# Mutating a nanobody against an Acidiphilium peptidase-domain protein

The target is a peptidase S24/S26A/S26B/S26C domain-containing protein from an unclassified Acidiphilium.

Target sequence: MEGPIDLSEILDLRRPSRYPVRVAGDALARRGILSGDILIADAATPPAPGKVAVVMLAGDVLVAQLAWRNGQWQLLSGRAGTEPVPVEGDDAEIWAIITGLVRTQV

Starting nanobody (both chains are numbered sequentially): EVQLVESGGGLVQPGGSLRLSCAASGVTSGDYAMGWFRQAPGKGREFVATHFAPGNYVRTNYADSVKGRFTISRDNAGNSVYLQMNSLRAEDTAVYYCLFNPSWILRDGGGDTYWGQGTQVTVSS

Computed backbone of the complex, before any changes:
């Protein structure tokens, strides 16, 4: 038995660690993430290979896909010719993991 | 236009304390990240601390060189960030820059980080 669809419940938005962010750019299009999408980030979800993360690098905050290689996290871009960026040093931190996506303009 | 104004710098003896303030204006929505970098003469910009507060979740991060001595905080409105600097040392001498990143829009090439003009901190015996 299924009641009405409740997006706040499905996206678990009542968790204090979850928050929406909007995407600008298309580097993650191969992951199905398009410019203008709203991503649901969770600061309490642990990182894992293949997940999309919110990352702070040297004061900049961006979204990128995670890989685990040679004992360290790396950030992958979907753009050709772009090298993976290691998550290393004091000025780099994974802040949140993307757990959901809302697209309002189809 | 986002503008950041730092204050609270000055001359202090080793072991002393200073409290830096940064007021943000021109912000239009909730900001998730504010913080501090510093630059000593002849060196590159060095990370000091960030305060990331999405919703009710708060995360702070500190450079290893300042852990236990510096504390970052924000006011309730989130438009100002503070850096309490205790047990200051000569190597803390630098221009301290406030930063702001409107993390509600994430770009694949990095966000638009805003920087203040800096406030000088000098630790001299």
């Amino acid at each position: 038995m299924e009641g009405p669809i409740d997006l706040s419940e499905i996206l678990d938005l009542r968790r204090p660690s979850r928050y929406p962010v909007r995407v600008a750019g298309d580097a993650l299009a191969r992951r199905g993430i398009l410019s203008g999408d709203i991503l649901i980030a969770d600061a309490a979800t642990p990182p894992a290979p293949g997940k999309v993360a919110v990352v702070m690098l040297a004061g900049d905050v961006l979204v990128a896909q995670l890989a685990w290689r040679n004992g360290q996290w790396q950030l992958l871009s979907g753009r050709a010719g772009t090298e993976p960026v290691p998550v290393e040093g004091d000025d780099a931190e994974i802040w949140a993991i993307i757990t959901g996506l809302v697209r309002t303009q189809v | 236009e986002v503008q950041l104004v730092e204050s609270g710098g000055g001359l202090v003896q080793p072991g002393g304390s200073l409290r830096l303030s940064c007021a943000a204006s021109g912000v239009t929505s909730g900001d998730y990240a504010m913080g501090w970098f510093r630059q000593a003469p002849g060196k590159g910009r060095e990370f000091v601390a960030t305060h990331f507060a999405p919703g009710n979740y708060v995360r702070t991060n500190y450079a290893d060189s300042v852990k236990g001595r510096f504390t970052i905080s924000r006011d309730n409105a989130g438009n100002s960030v503070y850096l309490q600097m205790n047990s200051l040392r000569a190597e803390d001498t630098a221009v301290y820059y406030c930063l702001f990143n409107p993390s509600w829009i994430l770009r694949d090439g990095g966000g638009d980080t805003y920087w203040g003009q800096g406030t000088q901190v000098t630790v001299s015996s």

All structures and outcomes here are computed predictions, untested by experiment.

## Variant 1

Do the binder mutations Phe52→Ser in CDR2 and Ile105→Trp in CDR3 hurt predicted binding?

Result: Yes, they hurt it. One removes an aromatic ring and the other adds one, but neither this variant nor the start docks convincingly, so contacts cannot explain the difference. The start remains the running best.

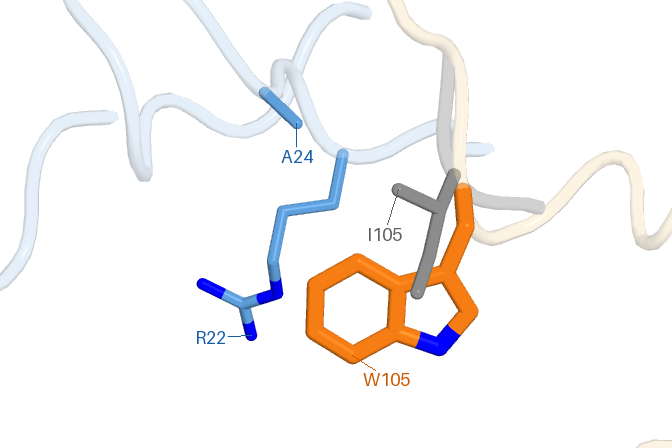
Ile105→Trp with target Arg22 and Ala24, showing the old side chain in gray, the new in orange and target residues in blue. In every panel, a dashed line is a polar contact in that particular model; some don't hold up in repeat predictions, and the text doesn't count them.

## Variant 2

Do Pro54→Asp in CDR2, with Leu99→Val and Ser103→Gly in CDR3, help or harm predicted binding?

Result: They harm it. The mutations add a negative charge and trim two side chains. The binder's placement stays uncertain, and none is kept.

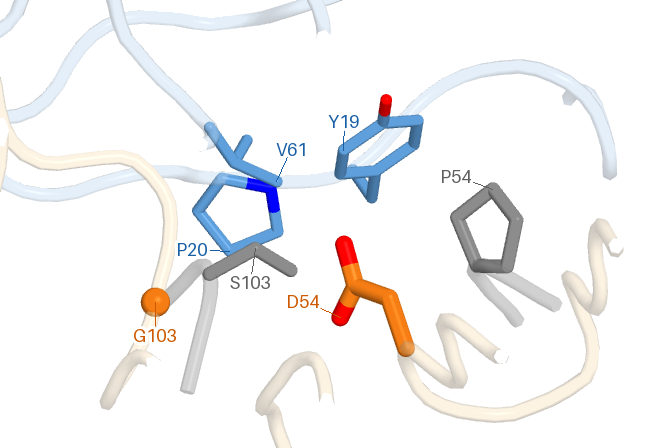
Pro54→Asp and Ser103→Gly with target Tyr19, Pro20 and Val61.

## Variant 3

With Pro54→Ser in CDR2 and Gly110→Val in CDR3, would you expect a stronger or weaker binder?

Result: Neither; it is predicted to be comparable. Losing proline generally frees a backbone and losing glycine restricts one, but no reliable pose emerges. The start stays.

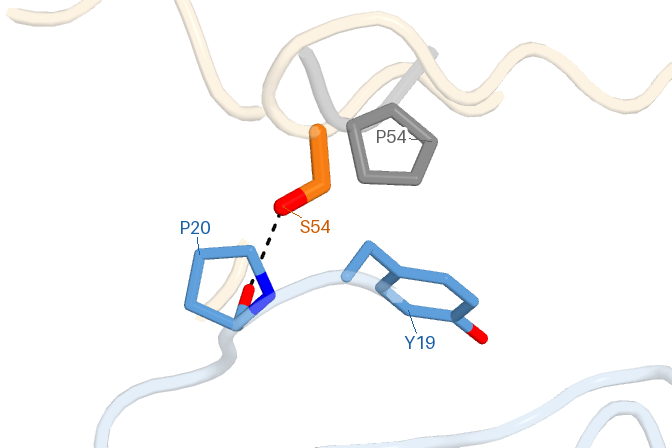
Pro54→Ser with target Tyr19 and Pro20, the old binder laid onto the new pose.

## Variant 4

Are Tyr32→Trp in CDR1, plus Ser103→Thr and Gly111→Asp in CDR3, enhancing, neutral or detrimental for predicted affinity?

Result: Detrimental. All three side chains grow, with no dependable interface to show which matters. They are dropped.

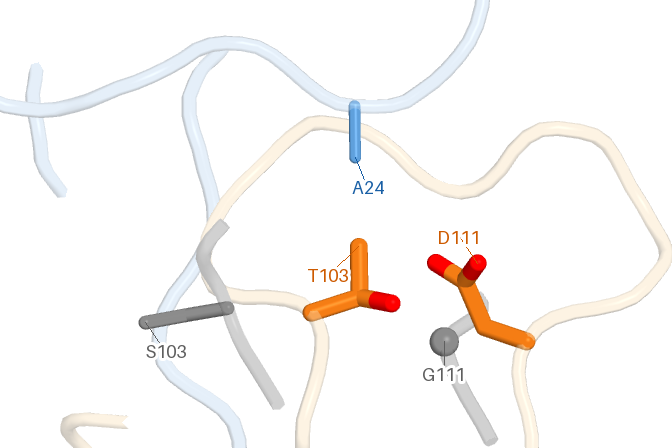
Ser103→Thr and Gly111→Asp with target Ala24, the old binder superimposed on the new pose.

## Variant 5

Is predicted binding impaired by Pro54→Trp alone?

Result: Yes, impaired. Tryptophan offers CDR2 a broad surface for packing, yet the model still cannot settle on a placement. Proline stays.

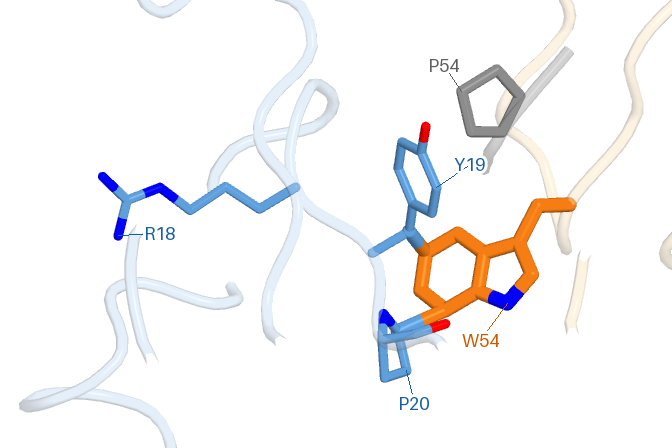
Pro54→Trp with target Arg18, Tyr19 and Pro20.

## Variant 6

Do Phe52→Ile in CDR2 and Thr113→Arg in CDR3 hurt modelled binding?

Result: Yes, they do. Position 52 stays hydrophobic while 113 gains a long, positive side chain. Docking remains unresolved, and the pair is set aside.

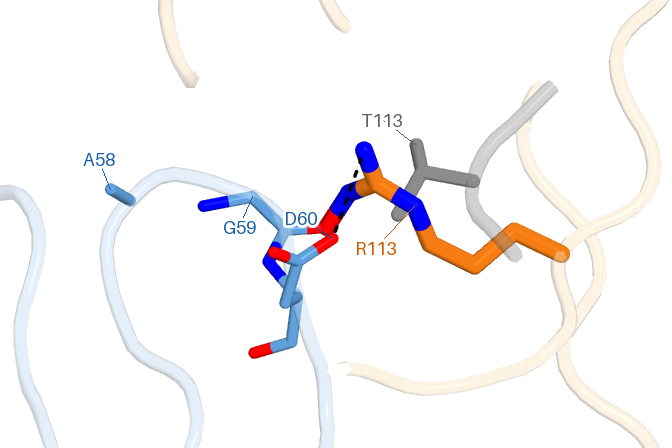
Thr113→Arg with target Ala58, Gly59 and Asp60.

## Variant 7

Are Tyr57→Ala in CDR2, with Ser103→His and Thr113→Val in CDR3, predicted to help or harm binding?

Result: To harm it. Each removes a hydroxyl group, but without a trustworthy pose we cannot point to a lost hydrogen bond. The start holds.

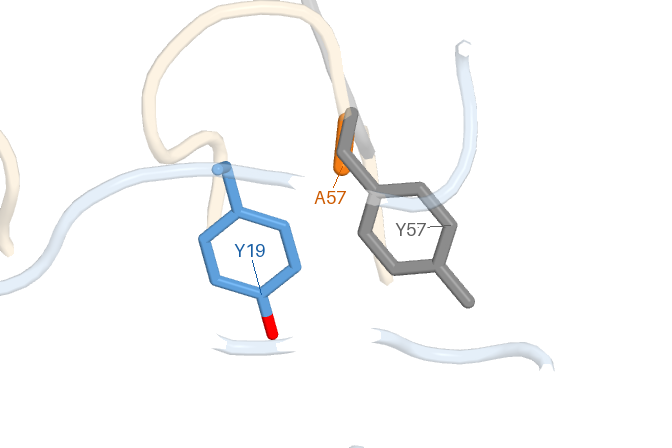
Tyr57→Ala with target Tyr19, the old binder laid onto the new pose.

## Variant 8

Would Thr50→Arg and Arg59→Ser in CDR2, with Leu106→Tyr in CDR3, make a stronger or weaker binder?

Result: Weaker, by prediction. A positive charge moves within CDR2 and CDR3 gains a ring, with no credible contacts to interpret. None carries forward.

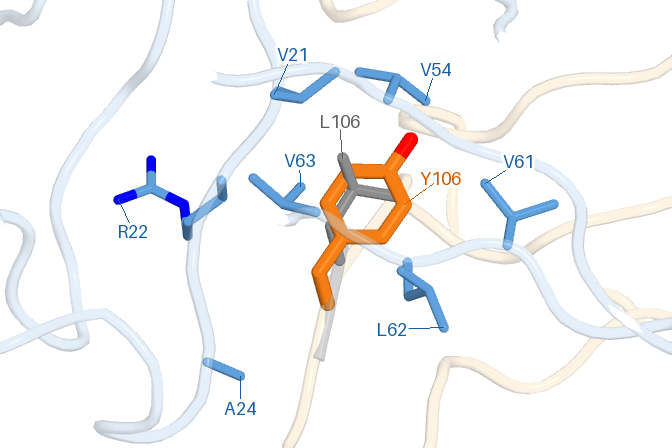
Leu106→Tyr with target Val21, Val54, Leu62 and Val63.

## Variant 9

How would you classify Arg107→Asp and Asp108→Val in CDR3: enhancing, neutral or detrimental?

Result: Detrimental to computed affinity. The loop becomes more negative overall, but its position on the target remains doubtful. Both are discarded.

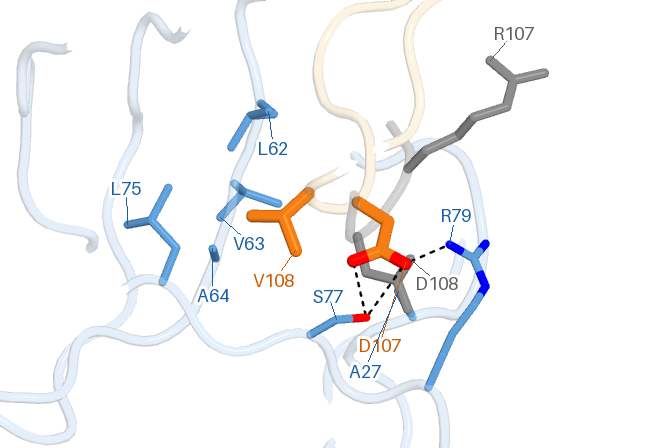
Arg107→Asp and Asp108→Val with target Ala27, Leu62 and Arg79, the old binder superimposed on the new pose.

## Variant 10

Does Tyr57→Arg in CDR2 impair predicted binding?

Result: Yes, it does. Exchanging the ring for a positive charge yields no clear pose and so no structural explanation. Tyrosine stays.

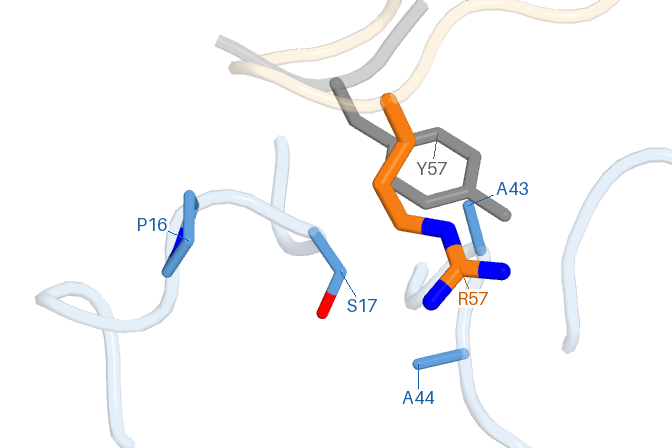
Tyr57→Arg with target Pro16, Ser17, Ala43 and Ala44.

## Variant 11

Does Phe52→Arg in CDR2 hurt predicted binding?

Result: No, it helps greatly. The binder now docks with confidence. Its Arg52 forms a salt bridge with target Glu93, hydrogen-bonds to the backbone of target Trp95 and lies against that tryptophan.

Arginine probably suits this strand because it combines charge, hydrogen-bond donors and a long packing surface. Phenylalanine, and the serine and isoleucine tried earlier, each offer only part of that. This variant becomes the running best.

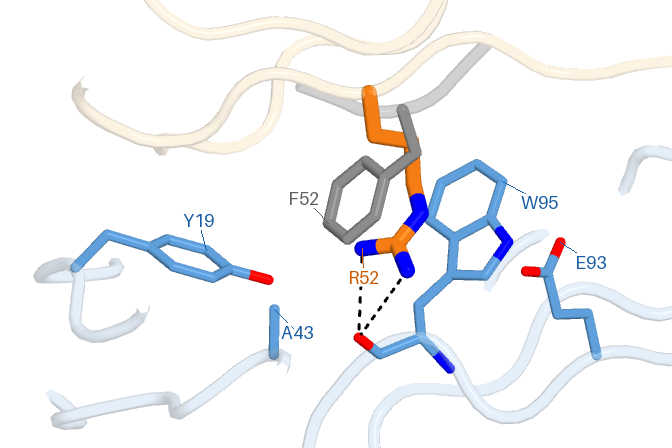
Phe52→Arg with target Tyr19, Ala43, Glu93 and Trp95.

## Variant 12

Do Arg52→Trp and Tyr57→Ser, both in CDR2, help or harm modelled binding?

Result: They harm it severely, and the pose becomes unreliable. Tryptophan cannot reproduce arginine's salt bridge to target Glu93. Serine lacks the ring that Tyr57 rested against target Pro16, Ser17, Ala43 and Ala44. Either loss could contribute, and both mutations are rejected.

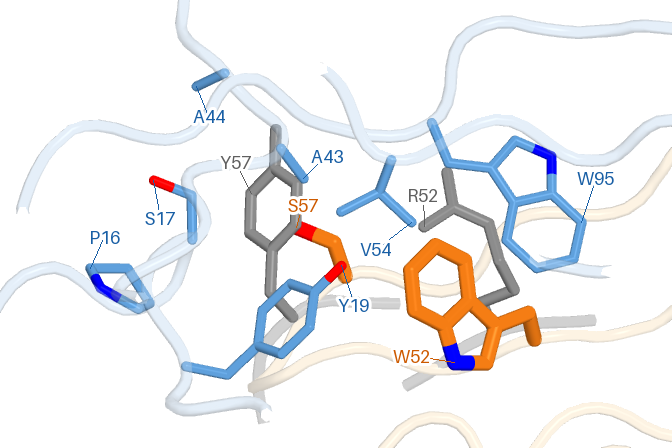
Arg52→Trp and Tyr57→Ser with target Pro16, Ser17, Tyr19 and Trp95.

## Variant 13

If Thr113→Tyr is made in CDR3, do you expect a stronger or weaker binder?

Result: Much weaker, in the prediction. Thr113 hydrogen-bonds to the backbone of target Gly59, and with tyrosine the whole binder loses its defined placement. A short hydroxyl-bearing side chain may be what fits this loop, consistent with the setbacks for variants carrying arginine or valine here. Threonine stays.

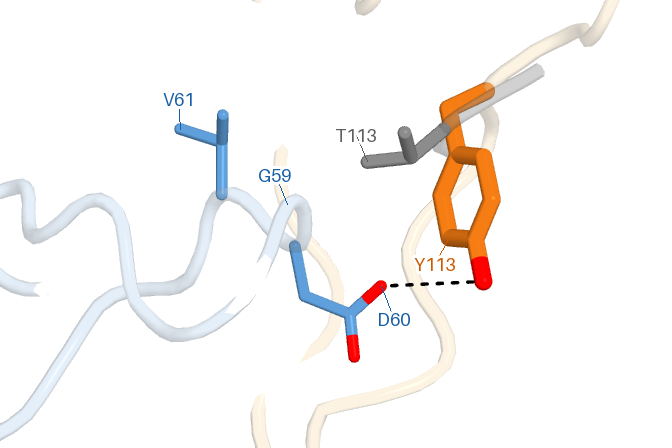
Thr113→Tyr with target Gly59, Asp60 and Val61.

## Variant 14

Are Arg52→His in CDR2, plus Leu106→Ile and Gly111→Ser in CDR3, enhancing, neutral or detrimental for predicted affinity?

Result: Detrimental. His52 touches target Tyr19 and Trp95 but loses arginine's salt bridge and backbone hydrogen bond, although binder Arg59 now pairs with target Glu93. Binder Ala63 and Asp64 also leave target Asp90, and binder Asn101 leaves Trp95.

Ile106 adds packing against target Val54 and Leu62, while Ser111 adds packing and a hydrogen bond at target Val61. The losses plausibly outweigh these gains, though no mutation is isolated. The running best is unchanged.

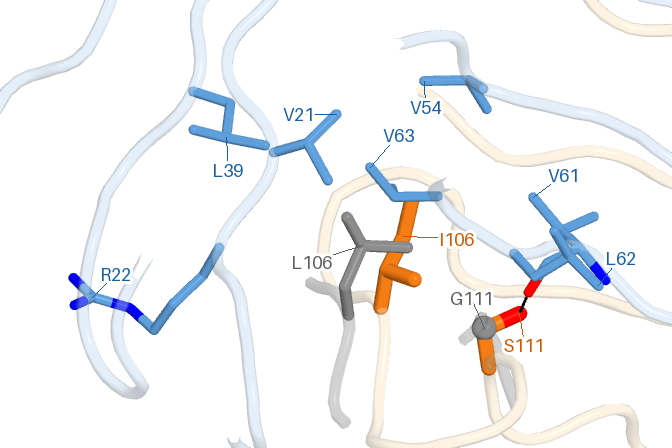
Leu106→Ile and Gly111→Ser with target Val21, Val54, Val61 and Leu62.

## Variant 15

Is predicted binding impaired by Pro54→Ile in CDR2 and Ser103→Leu in CDR3?

Result: Not at all; it is enhanced. Ile54 sits against target Tyr19, as proline did. Leu103 keeps serine's contact with Tyr19 and also reaches target Trp95. Binder Tyr57 loses target Ala44, and binder Asn101 loses target Val61.

Aliphatic side chains probably cover these two aromatic rings well, though the credit cannot be divided. Both mutations join Arg52 in the running best.

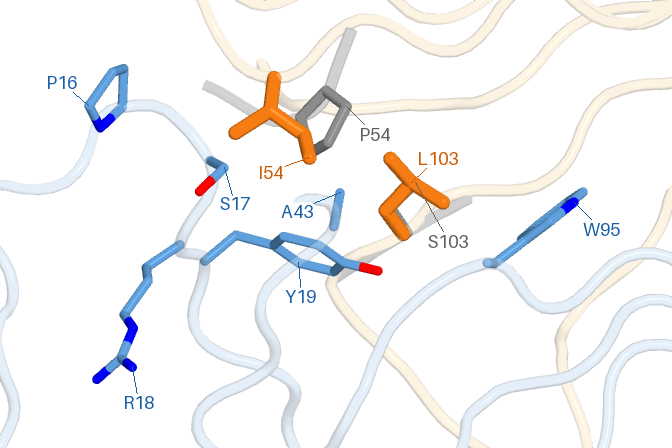
Pro54→Ile and Ser103→Leu with target Arg18, Tyr19 and Trp95.

## Variant 16

Do Asn101→Ile, Leu106→Ile and Arg107→Gly, all in CDR3, hurt predicted binding?

Result: No, they help. Ile101 contacts target Val61 as well as Trp95. Ile106 keeps leucine's packing on target Val21 and Val63 and its backbone hydrogen bonds to Arg22 and Ala24, while adding Val54, Val61 and Leu62. Arg107 only grazed the target, as does glycine.

Elsewhere, binder Asn61 replaces Thr50 in hydrogen-bonding to target Glu93, and binder Asp108 and Gly111 each lose a backbone hydrogen bond. Fuller hydrophobic packing may explain the gain, but Ile106 also appeared in the weaker variant 14, so it cannot be credited alone. All three carry forward.

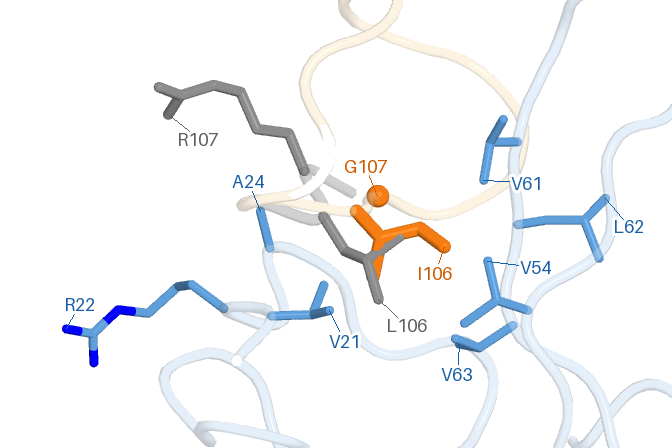
Leu106→Ile and Arg107→Gly with target Val21, Val54, Val61, Leu62 and Val63.

## Variant 17

Do Ile54→Thr in CDR2, with Leu103→Asp and Asp108→Ala in CDR3, help or harm predicted binding?

Result: They harm it greatly. Thr54 and Asp103 still touch target Tyr19, but position 103 loses Trp95 and now puts a charge against an aromatic surface.

Ala108 removes a possible repulsion from target Asp26 and gains a backbone hydrogen bond to Ala24. It gives up a salt bridge with target Arg79 and hydrogen bonds to the backbone of Asp26 and Ala27. Binder Arg52 also loses its bridge to target Glu93. The damage may be shared, and none of the three is kept.

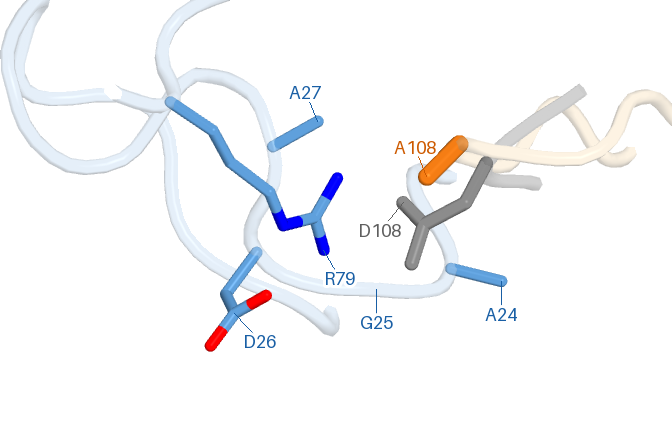
Asp108→Ala with target Ala24, Gly25, Asp26, Ala27 and Arg79.

## Variant 18

Would Ala33→Met in CDR1 and Gly109→Arg in CDR3 give a stronger or weaker binder?

Result: Weaker, as modelled. Met33 meets target Trp95, as alanine already does. Gly109 brushes target Val61 and Leu62, whereas arginine finds no lasting partner. Binder Phe37 and Phe47 lose target Met56, and binder Trp115 loses target Gly59, suggesting that the added bulk shifts the framework. Both mutations are dropped.

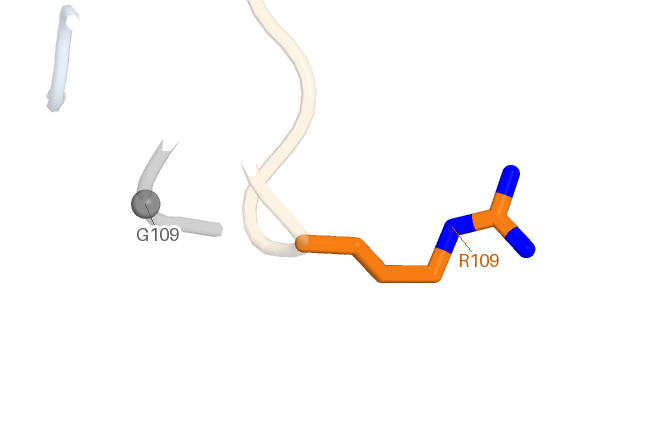
Gly109→Arg, with the old binder laid onto the new pose and no target residue close enough to draw.

## What this target wants from a binder

The overall best is variant 16, carrying Phe52→Arg, Pro54→Ile, Asn101→Ile, Ser103→Leu, Leu106→Ile and Arg107→Gly. It has a confidently modelled interface and is predicted to bind far better than the start.

Final sequence: EVQLVESGGGLVQPGGSLRLSCAASGVTSGDYAMGWFRQAPGKGREFVATHRAIGNYVRTNYADSVKGRFTISRDNAGNSVYLQMNSLRAEDTAVYYCLFIPLWIIGDGGGDTYWGQGTQVTVSS

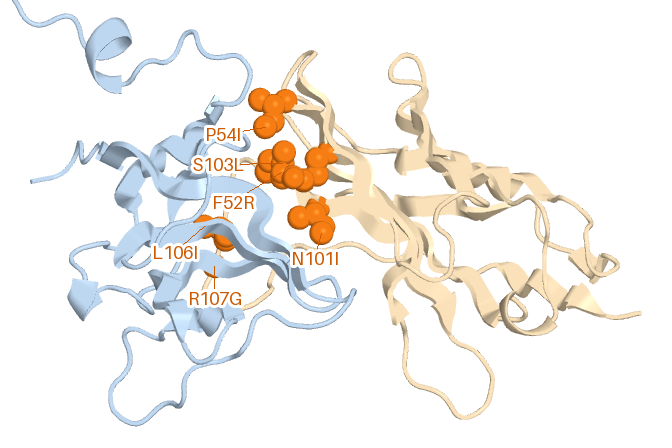
The final complex, with the target pale blue, the binder pale orange and side chains that differ from the start as orange spheres.

The predictions favor arginine at binder position 52, engaging target Glu93 and Trp95; this is the only gain traced to a single mutation. They also favor aliphatic side chains, tested in groups: Ile54 and Leu103 on target Tyr19, Ile101 and Leu103 on Trp95, and Ile106 among the valines and Leu62. There, CDR3 also pairs its backbone with target Arg22 and Ala24.

The best model retains a short hydrogen-bonding Thr113 at target Gly59 and an acidic Asp108 at target Arg79. Binder Tyr57 supplies a ring against target Pro16 and Ser17, and framework Phe37 and Phe47 cover target Met56.

The predictions argue against tyrosine at 113. More tentatively, since these mutations came in combinations, they disfavor replacing Arg52, putting a charge at 103, removing Asp108's carboxylate and enlarging Ala33 or Gly109.